# Fitting a nanobody to a TetR family regulator

The surface we are looking at belongs to a TetR family transcriptional regulator from Micromonosporaceae. The nanobody covered a mostly helical face, where a row of aspartates ran beside hydrophobic patches and a loop carrying a tyrosine.

Here is the target: MTKLGDLIRALADADWDHVDALVDELDRANWEDGLQVVGAAFAVAVNRRFGPGTTPADVARYVSSARANYHDGSALPALEMEGLIRAAIGEPELADNIPPAVALGVEVFILGQLLQDAHLMPEQLDEFIAEAERTAAEYR

And here is the starting binder: QLQLVESGGGLVQAGGSMRLSCAASRNIFFYRMGWHRQAPGKQRELVAKITLFNTNYADSVKGRFTISRDNTKNTVYLQMNSLKVEDTAVYYCAAKAFLESGDYWGQGTQVTVSS

Computed backbone of the complex, before any changes:
Amino acid sequence: MTKLGDLIRALADADWDHVDALVDELDRANWEDGLQVVGAAFAVAVNRRFGPGTTPADVARYVSSARANYHDGSALPALEMEGLIRAAIGEPELADNIPPAVALGVEVFILGQLLQDAHLMPEQLDEFIAEAERTAAEYR
Amino acid sequence: QLQLVESGGGLVQAGGSMRLSCAASRNIFFYRMGWHRQAPGKQRELVAKITLFNTNYADSVKGRFTISRDNTKNTVYLQMNSLKVEDTAVYYCAAKAFLESGDYWGQGTQVTVSS
Repeated sequence: MTKLGDLIRALADADWDHVDALVDELDRANWEDGLQVVGAAFAVAVNRRFGPGTTPADVARYVSSARANYHDGSALPALEMEGLIRAAIGEPELADNIPPAVALGVEVFILGQLLQDAHLMPEQLDEFIAEAERTAAEYR
Repeated sequence: QLQLVESGGGLVQAGGSMRLSCAASRNIFFYRMGWHRQAPGKQRELVAKITLFNTNYADSVKGRFTISRDNTKNTVYLQMNSLKVEDTAVYYCAAKAFLESGDYWGQGTQVTVSS
């Protein structure tokens, strides 16, 4: 299994010690092509959660709820969270000015929330990871 | 570039409590934050760590110390209860961002626990 596949599994399982360890390893390796895989996984998860006809107001409500449900969540960057979700749905220009470290942090955070909410069976999680990797390869 | 300033240290009797603060010069939400300590003649050791997802503690402080943060104030706290003489050290705040290999450090604050 890839290091990025391991990260996605750890996020889905709420295995926070393993998430922290994998992030430290990826930082030391300068993430290499892992940024593309994380971005792709984020986009796949967002597009599964937000169906056709999703409005900017729907995205804003999701972000507001995520911020309200997270301890100290009022410090979460609402505009960057909304922008990254909307970029994944079809407005890619909304991500253009988000610093890479902020974007990565937001993507990892939201991906974890979406995967935990989806309650994927092991086989479904395997398929999700494969879709994320195919999606990353298509944009390369 | 990120600056960290610790405060709240001082003298306390064994069994007492103390709260340390670490004020950051910018938003720390996506930083992995921690408290380390260095006793005289010893190596610096991790005491507590807080990330987006988790908190972790050294075995020697579990159940007595609590790390927390208020991201709206760019501040991390270490609540220290049931203090022991062995907790005497300089306490340092540390931070690490995504995509960076190195840590930012504060100057430290002295904690002295008297019997």

All structures and binding changes came from a model's predictions of each variant's interface, and none was measured. Residues are numbered sequentially along each chain, without an antibody scheme. Each step made replacements in the current lead, the best binder so far, and was judged against it.

## 1. Position 99

We begin in CDR3, where the leucine 99 to histidine variant was predicted to bind less tightly than the start. Leucine had nestled among the target's Trp31, Leu35, Pro100, Ala101 and Leu104. The variant could not be placed reliably, perhaps because a polar ring suited that greasy patch poorly.

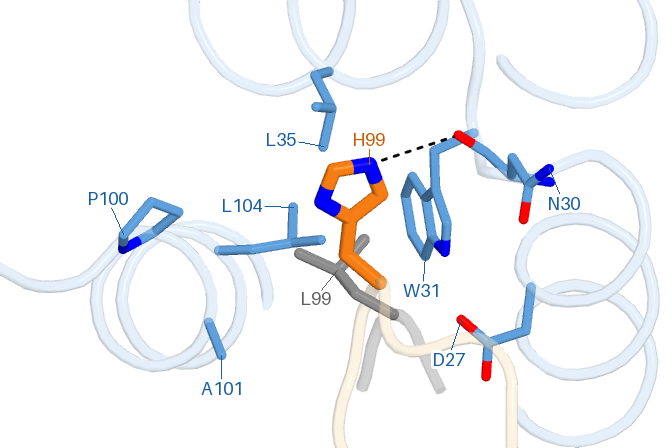
Leucine 99 (gray) to histidine (orange), with target residues including Trp31, Leu35 and Leu104 in blue. Only one of the repeated predictions is pictured each time, with dashes for its possible hydrogen bonds; some don't hold up in repeat predictions, and the text doesn't count them.

## 2. Position 98

Next door, phenylalanine 98 to tyrosine was predicted to strengthen binding, and became the current lead. Phenylalanine had touched target Val23, Trp31, Leu104 and Gly105, whereas tyrosine kept only Val23. A new salt bridge from binder Lys49 to target Asp20 may have compensated, although binder Phe53 and Asn56 also lost contacts.

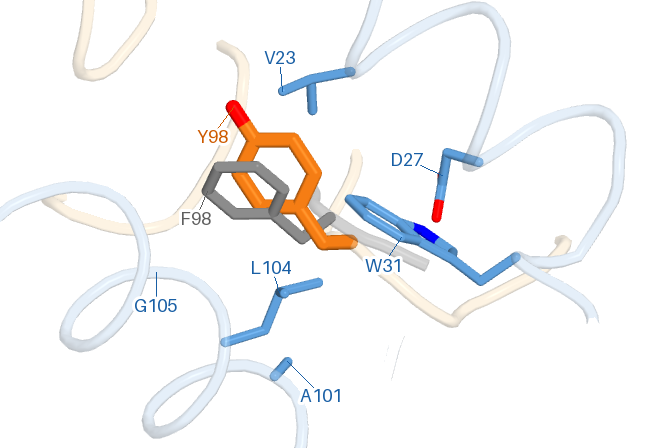
Phenylalanine 98 to tyrosine, near target Val23, Trp31 and Leu104.

## 3. Positions 33 and 98

With methionine 33 to isoleucine and tyrosine 98 to leucine, computed affinity increased, and both were carried forward. Neither residue at 33 held a steady target contact. Leu98 lay against target Val23, Asp27 and Leu104, while binder Lys96 gained a salt bridge to that aspartate. We cannot credit either replacement alone.

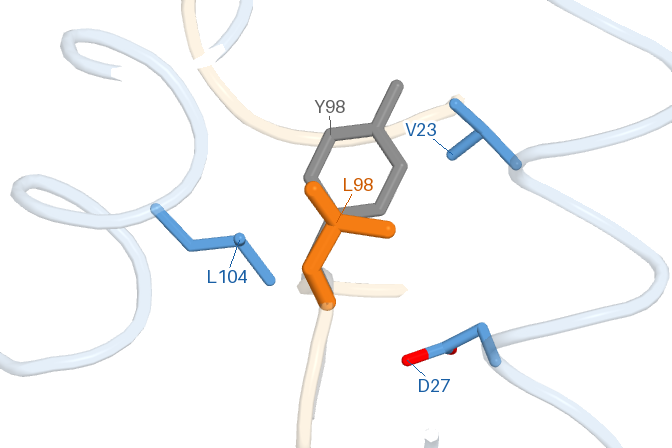
Tyrosine 98 to leucine, beside target Val23, Asp27 and Leu104.

## 4. Position 98

After leucine 98 to valine, modelled binding was far worse, so leucine stayed. Valine traded target Val23 for Ala101, and binder Asn54 lost its packing against target Trp16. Shorter reach may have mattered, but these shifts hardly explained so large a drop.

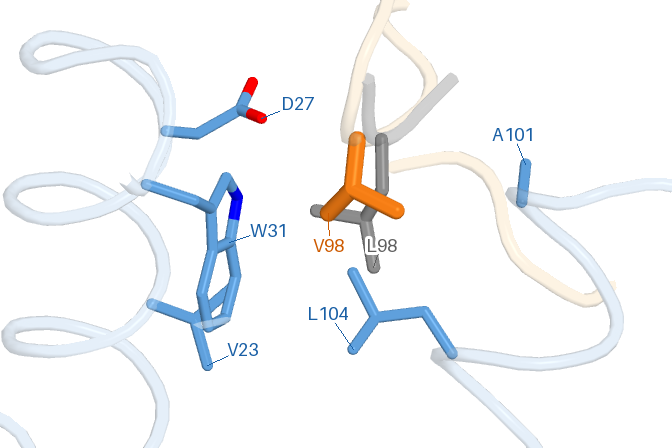
Leucine 98 to valine, with target Val23, Ala101 and Leu104.

## 5. Positions 32 and 99

Combining arginine 32 to glutamine with leucine 99 to lysine was expected to make binding much weaker, and neither was kept. The pair removed a salt bridge to target Asp24 and put a charge where leucine had met the target's Trp31 patch. No dependable structure emerged, and either could have been responsible.

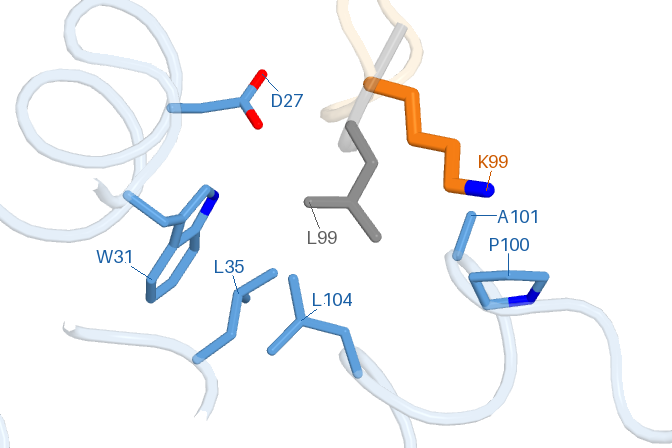
Leucine 99 to lysine, overlaid on the earlier design's pose near target Trp31 and Leu35.

## 6. Position 32

The arginine 32 to alanine variant was predicted to bind far less tightly than the current lead. Alanine could not replace the salt bridge to target Asp24, and the binder's placement became uncertain. Because this replacement came alone, it suggested that the arginine was an anchor.

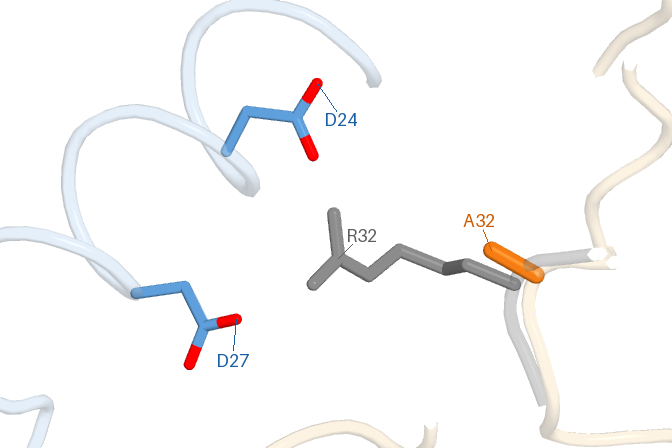
Arginine 32 to alanine, opposite target Asp24 and Asp27.

## 7. Position 31

In CDR1, tyrosine 31 to aspartate was predicted to strengthen binding, and joined the lead. Neither side chain engaged the target consistently. Elsewhere, binder Phe30 picked up target Leu76, but salt bridges to target Asp27 and Asp72 disappeared. The contacts offered no clear explanation.

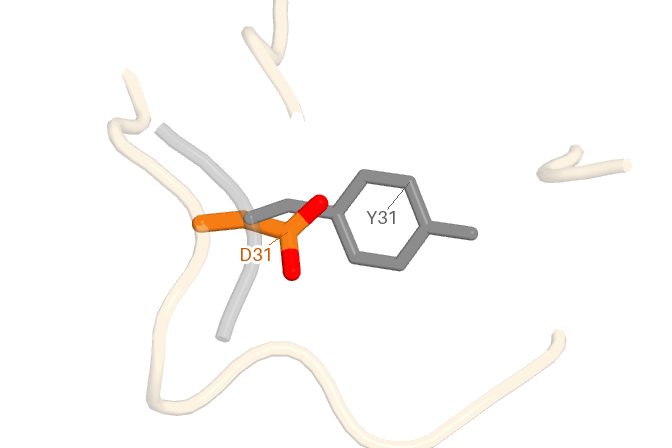
Tyrosine 31 to aspartate, with no target residue near enough to draw.

## 8. Position 99

Following leucine 99 to glutamine, computed affinity decreased. The backbone hydrogen bond to target Asp27 survived, but packing against Trp31, Pro100 and Ala101 did not. As with histidine, a polar side chain seemed a poor match here, and leucine remained.

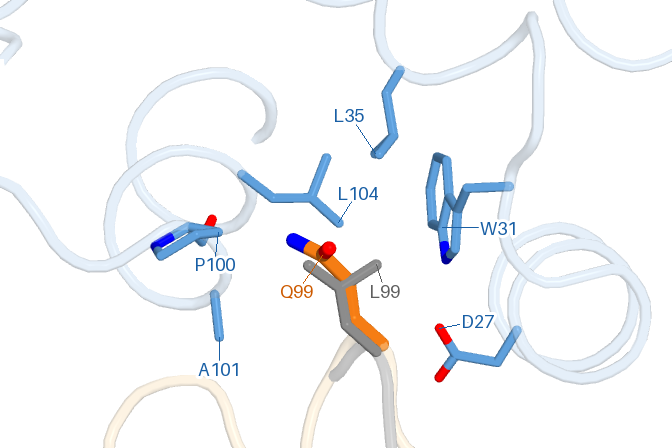
Leucine 99 to glutamine, among target Asp27, Trp31 and Pro100.

## 9. Position 29

After phenylalanine 29 to isoleucine, modelled binding was better, giving us a new lead. Phenylalanine had by then touched only target Ala75, while isoleucine reached Tyr70 too. The branched chain may have fitted more snugly, and binder Asp70 no longer sat near the like charge of target Asp72.

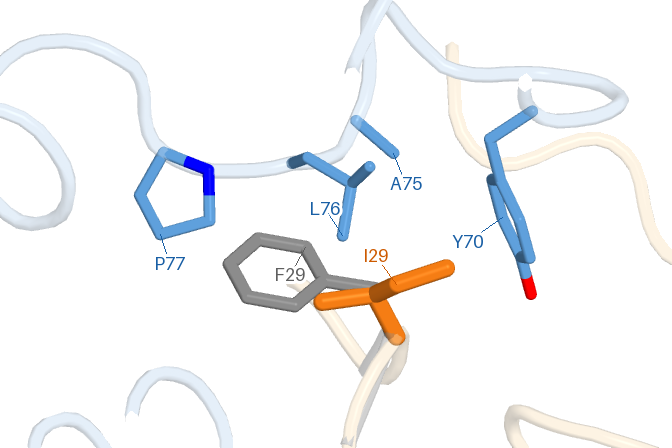
Phenylalanine 29 to isoleucine, beside target Tyr70 and Ala75.

## 10. Position 51

Changing threonine 51 to tyrosine was expected to make little difference to binding, so the lead stood. The ring gave up a hydrogen bond to target Asp20 but reached Val23. Binder Lys49 gained a salt bridge to that aspartate, while binder Leu52 let go of target Tyr70. Gains and losses plausibly cancelled.

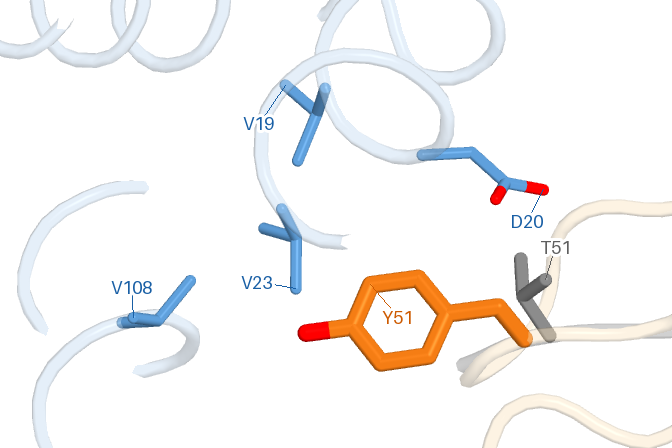
Threonine 51 to tyrosine, near target Asp20 and Val23.

## 11. Position 98

The leucine 98 to glutamine variant was predicted to bind less tightly, and was set aside. Glutamine kept target Leu104 and even added Ala101. Touching more residues was not enough, possibly because an amide gives up favorable contacts with water to sit against nonpolar neighbors.

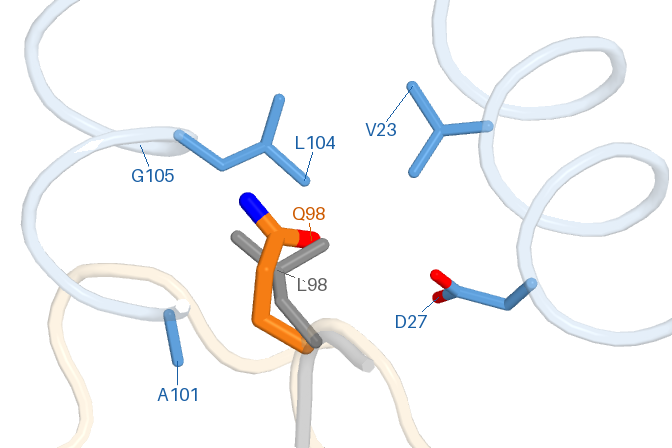
Leucine 98 to glutamine, with target Ala101 and Leu104.

## 12. Position 54

In CDR2, asparagine 54 to glutamine was predicted to leave binding essentially unchanged, and was not adopted. The longer amide retained target Trp16 and Asp17, adding hydrogen bonds to Asp20 and the Trp16 backbone. The cost of ordering a more flexible chain may have offset them.

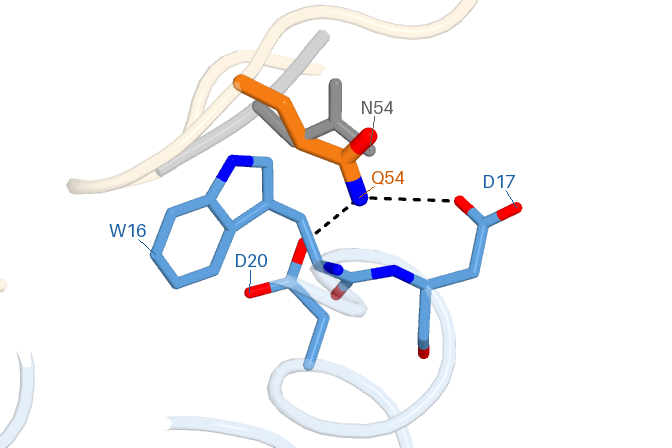
Asparagine 54 to glutamine, alongside target Trp16, Asp17 and Asp20.

## 13. Position 56

Following asparagine 56 to lysine, computed affinity was roughly maintained, and the lead stayed put. The hydrogen bond to target Asp17 vanished, and lysine found no lasting partner despite the nearby acids. That bond apparently contributed little.

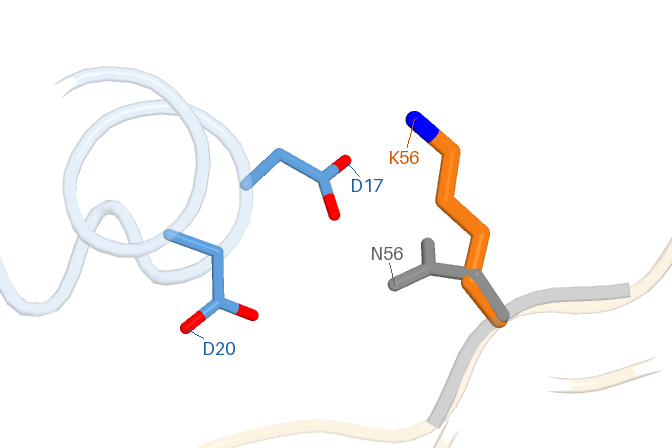
Asparagine 56 to lysine, near target Asp17 and Asp20.

## 14. Positions 32 and 97

After arginine 32 to tyrosine and alanine 97 to histidine, modelled binding was far worse than the current lead's. Tyr32 touched target Asp24 and hydrogen-bonded to the Asp20 backbone, but the salt bridges to Asp24 and Asp27 were gone. His97 met target Ala101. Step 6 pointed toward the lost arginine, though histidine may have contributed.

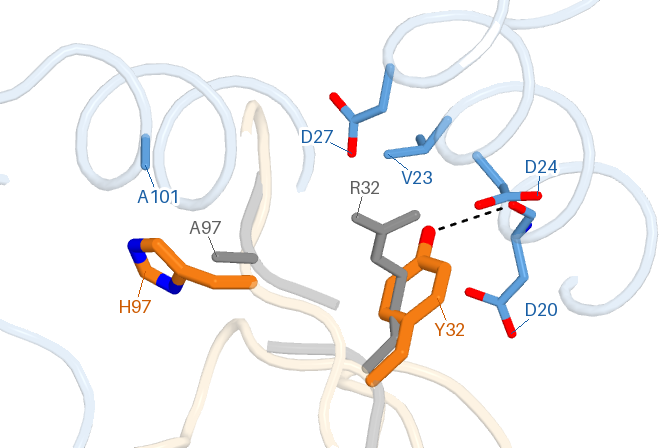
Arginine 32 to tyrosine and alanine 97 to histidine, with target Asp24, Asp27 and Ala101.

## 15. Position 51

Changing threonine 51 to asparagine was expected to weaken binding, so threonine stayed. Asparagine still hydrogen-bonded to target Asp20 but no longer packed against it. Threonine and tyrosine both had, suggesting that close fit mattered more than the bond.

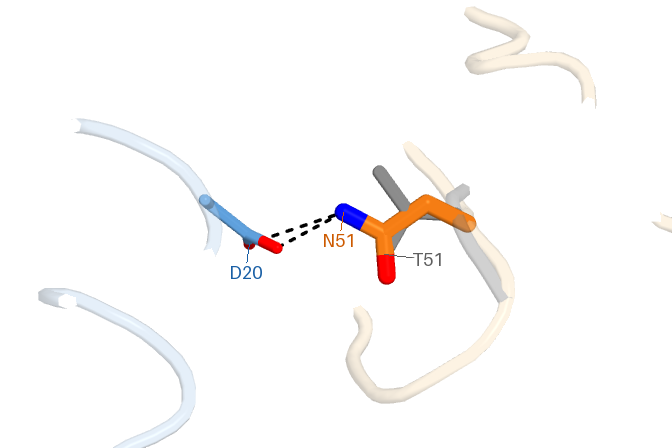
Threonine 51 to asparagine, beside target Asp20.

## 16. Positions 27 and 52

The variant with asparagine 27 to phenylalanine and leucine 52 to glutamine was predicted to bind less tightly than the current lead. Position 27 lost its hydrogen bond to the target's Ala75 backbone. Gln52 kept a backbone bond to target Tyr70 but lacked leucine's packing against Tyr70 and Phe109. Either loss could have mattered.

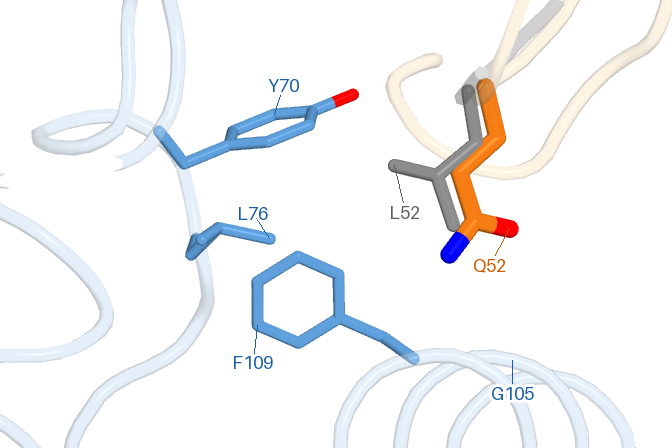
Leucine 52 to glutamine, near target Tyr70 and Phe109.

## 17. Position 97

Alanine 97 to glycine was predicted to leave binding about the same, and alanine was retained. Both merely grazed target Asp27, so the methyl group probably did little at the interface.

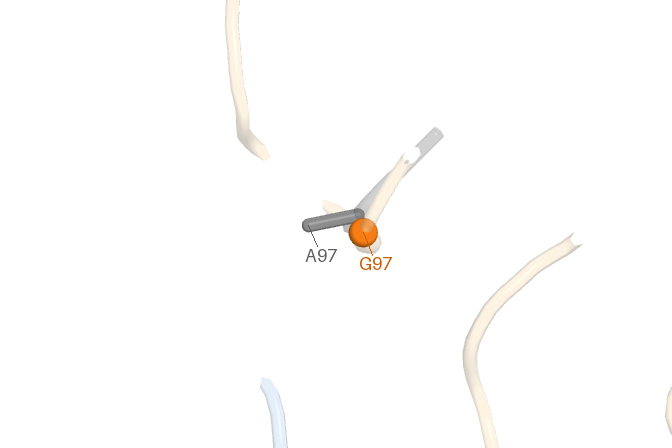
Alanine 97 to glycine, with no target residue within drawing range.

## 18. Position 53

Following phenylalanine 53 to valine, computed affinity decreased. The ring had spanned target Leu11, Trp16, Val19 and Val108, whereas valine reached only Trp16, presumably leaving space unfilled. A new salt bridge from binder Lys49 to target Asp24 did not make up the difference.

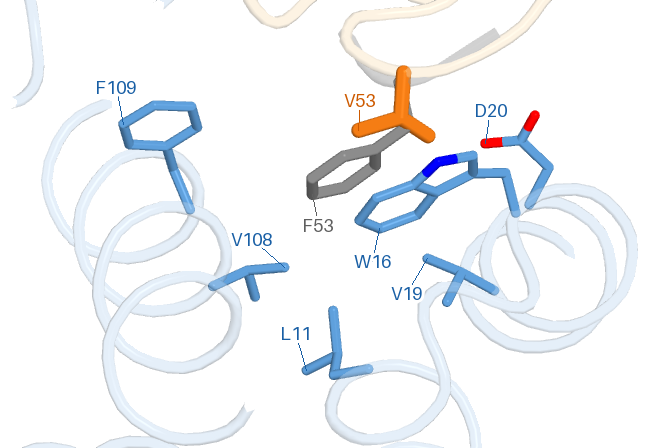
Phenylalanine 53 to valine, among target Leu11, Trp16, Val19 and Val108.

## What this target wants

The best design in the series was the lead from step 9, predicted to bind far better than the start. It carried phenylalanine 29 to isoleucine, tyrosine 31 to aspartate, methionine 33 to isoleucine and phenylalanine 98 to leucine.

Here is its sequence: QLQLVESGGGLVQAGGSMRLSCAASRNIIFDRIGWHRQAPGKQRELVAKITLFNTNYADSVKGRFTISRDNTKNTVYLQMNSLKVEDTAVYYCAAKALLESGDYWGQGTQVTVSS

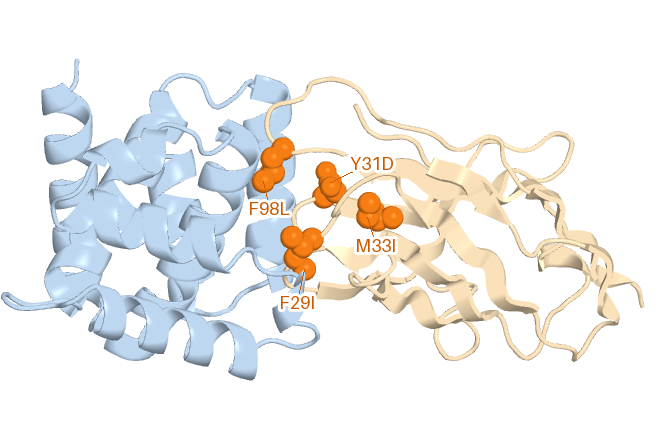
The final complex, with the target pale blue, the binder pale orange and side chains differing from the start as orange spheres.

So what should you take away? The predictions favored a charged anchor flanked by hydrophobic packing. On the binder, that meant Arg32 facing target Asp24 and Asp27, Leu99 in the patch around target Trp31, and the large ring of Phe53 beside target Trp16. Leucine suited position 98 best among the residues tried, and isoleucine outranked phenylalanine at 29. Position 51 seemed to need a side chain that rested against target Asp20. Binder Asp31 was favored without an evident contact, while positions 54, 56 and 97 each tolerated the single replacement tried.

The predictions argued against removing that arginine, putting glutamine at 98 or polar side chains at 99, and shrinking 53 or 98 to valine. An extra hydrogen bond or salt bridge was no guarantee of better predicted binding, especially when packing was lost along the way.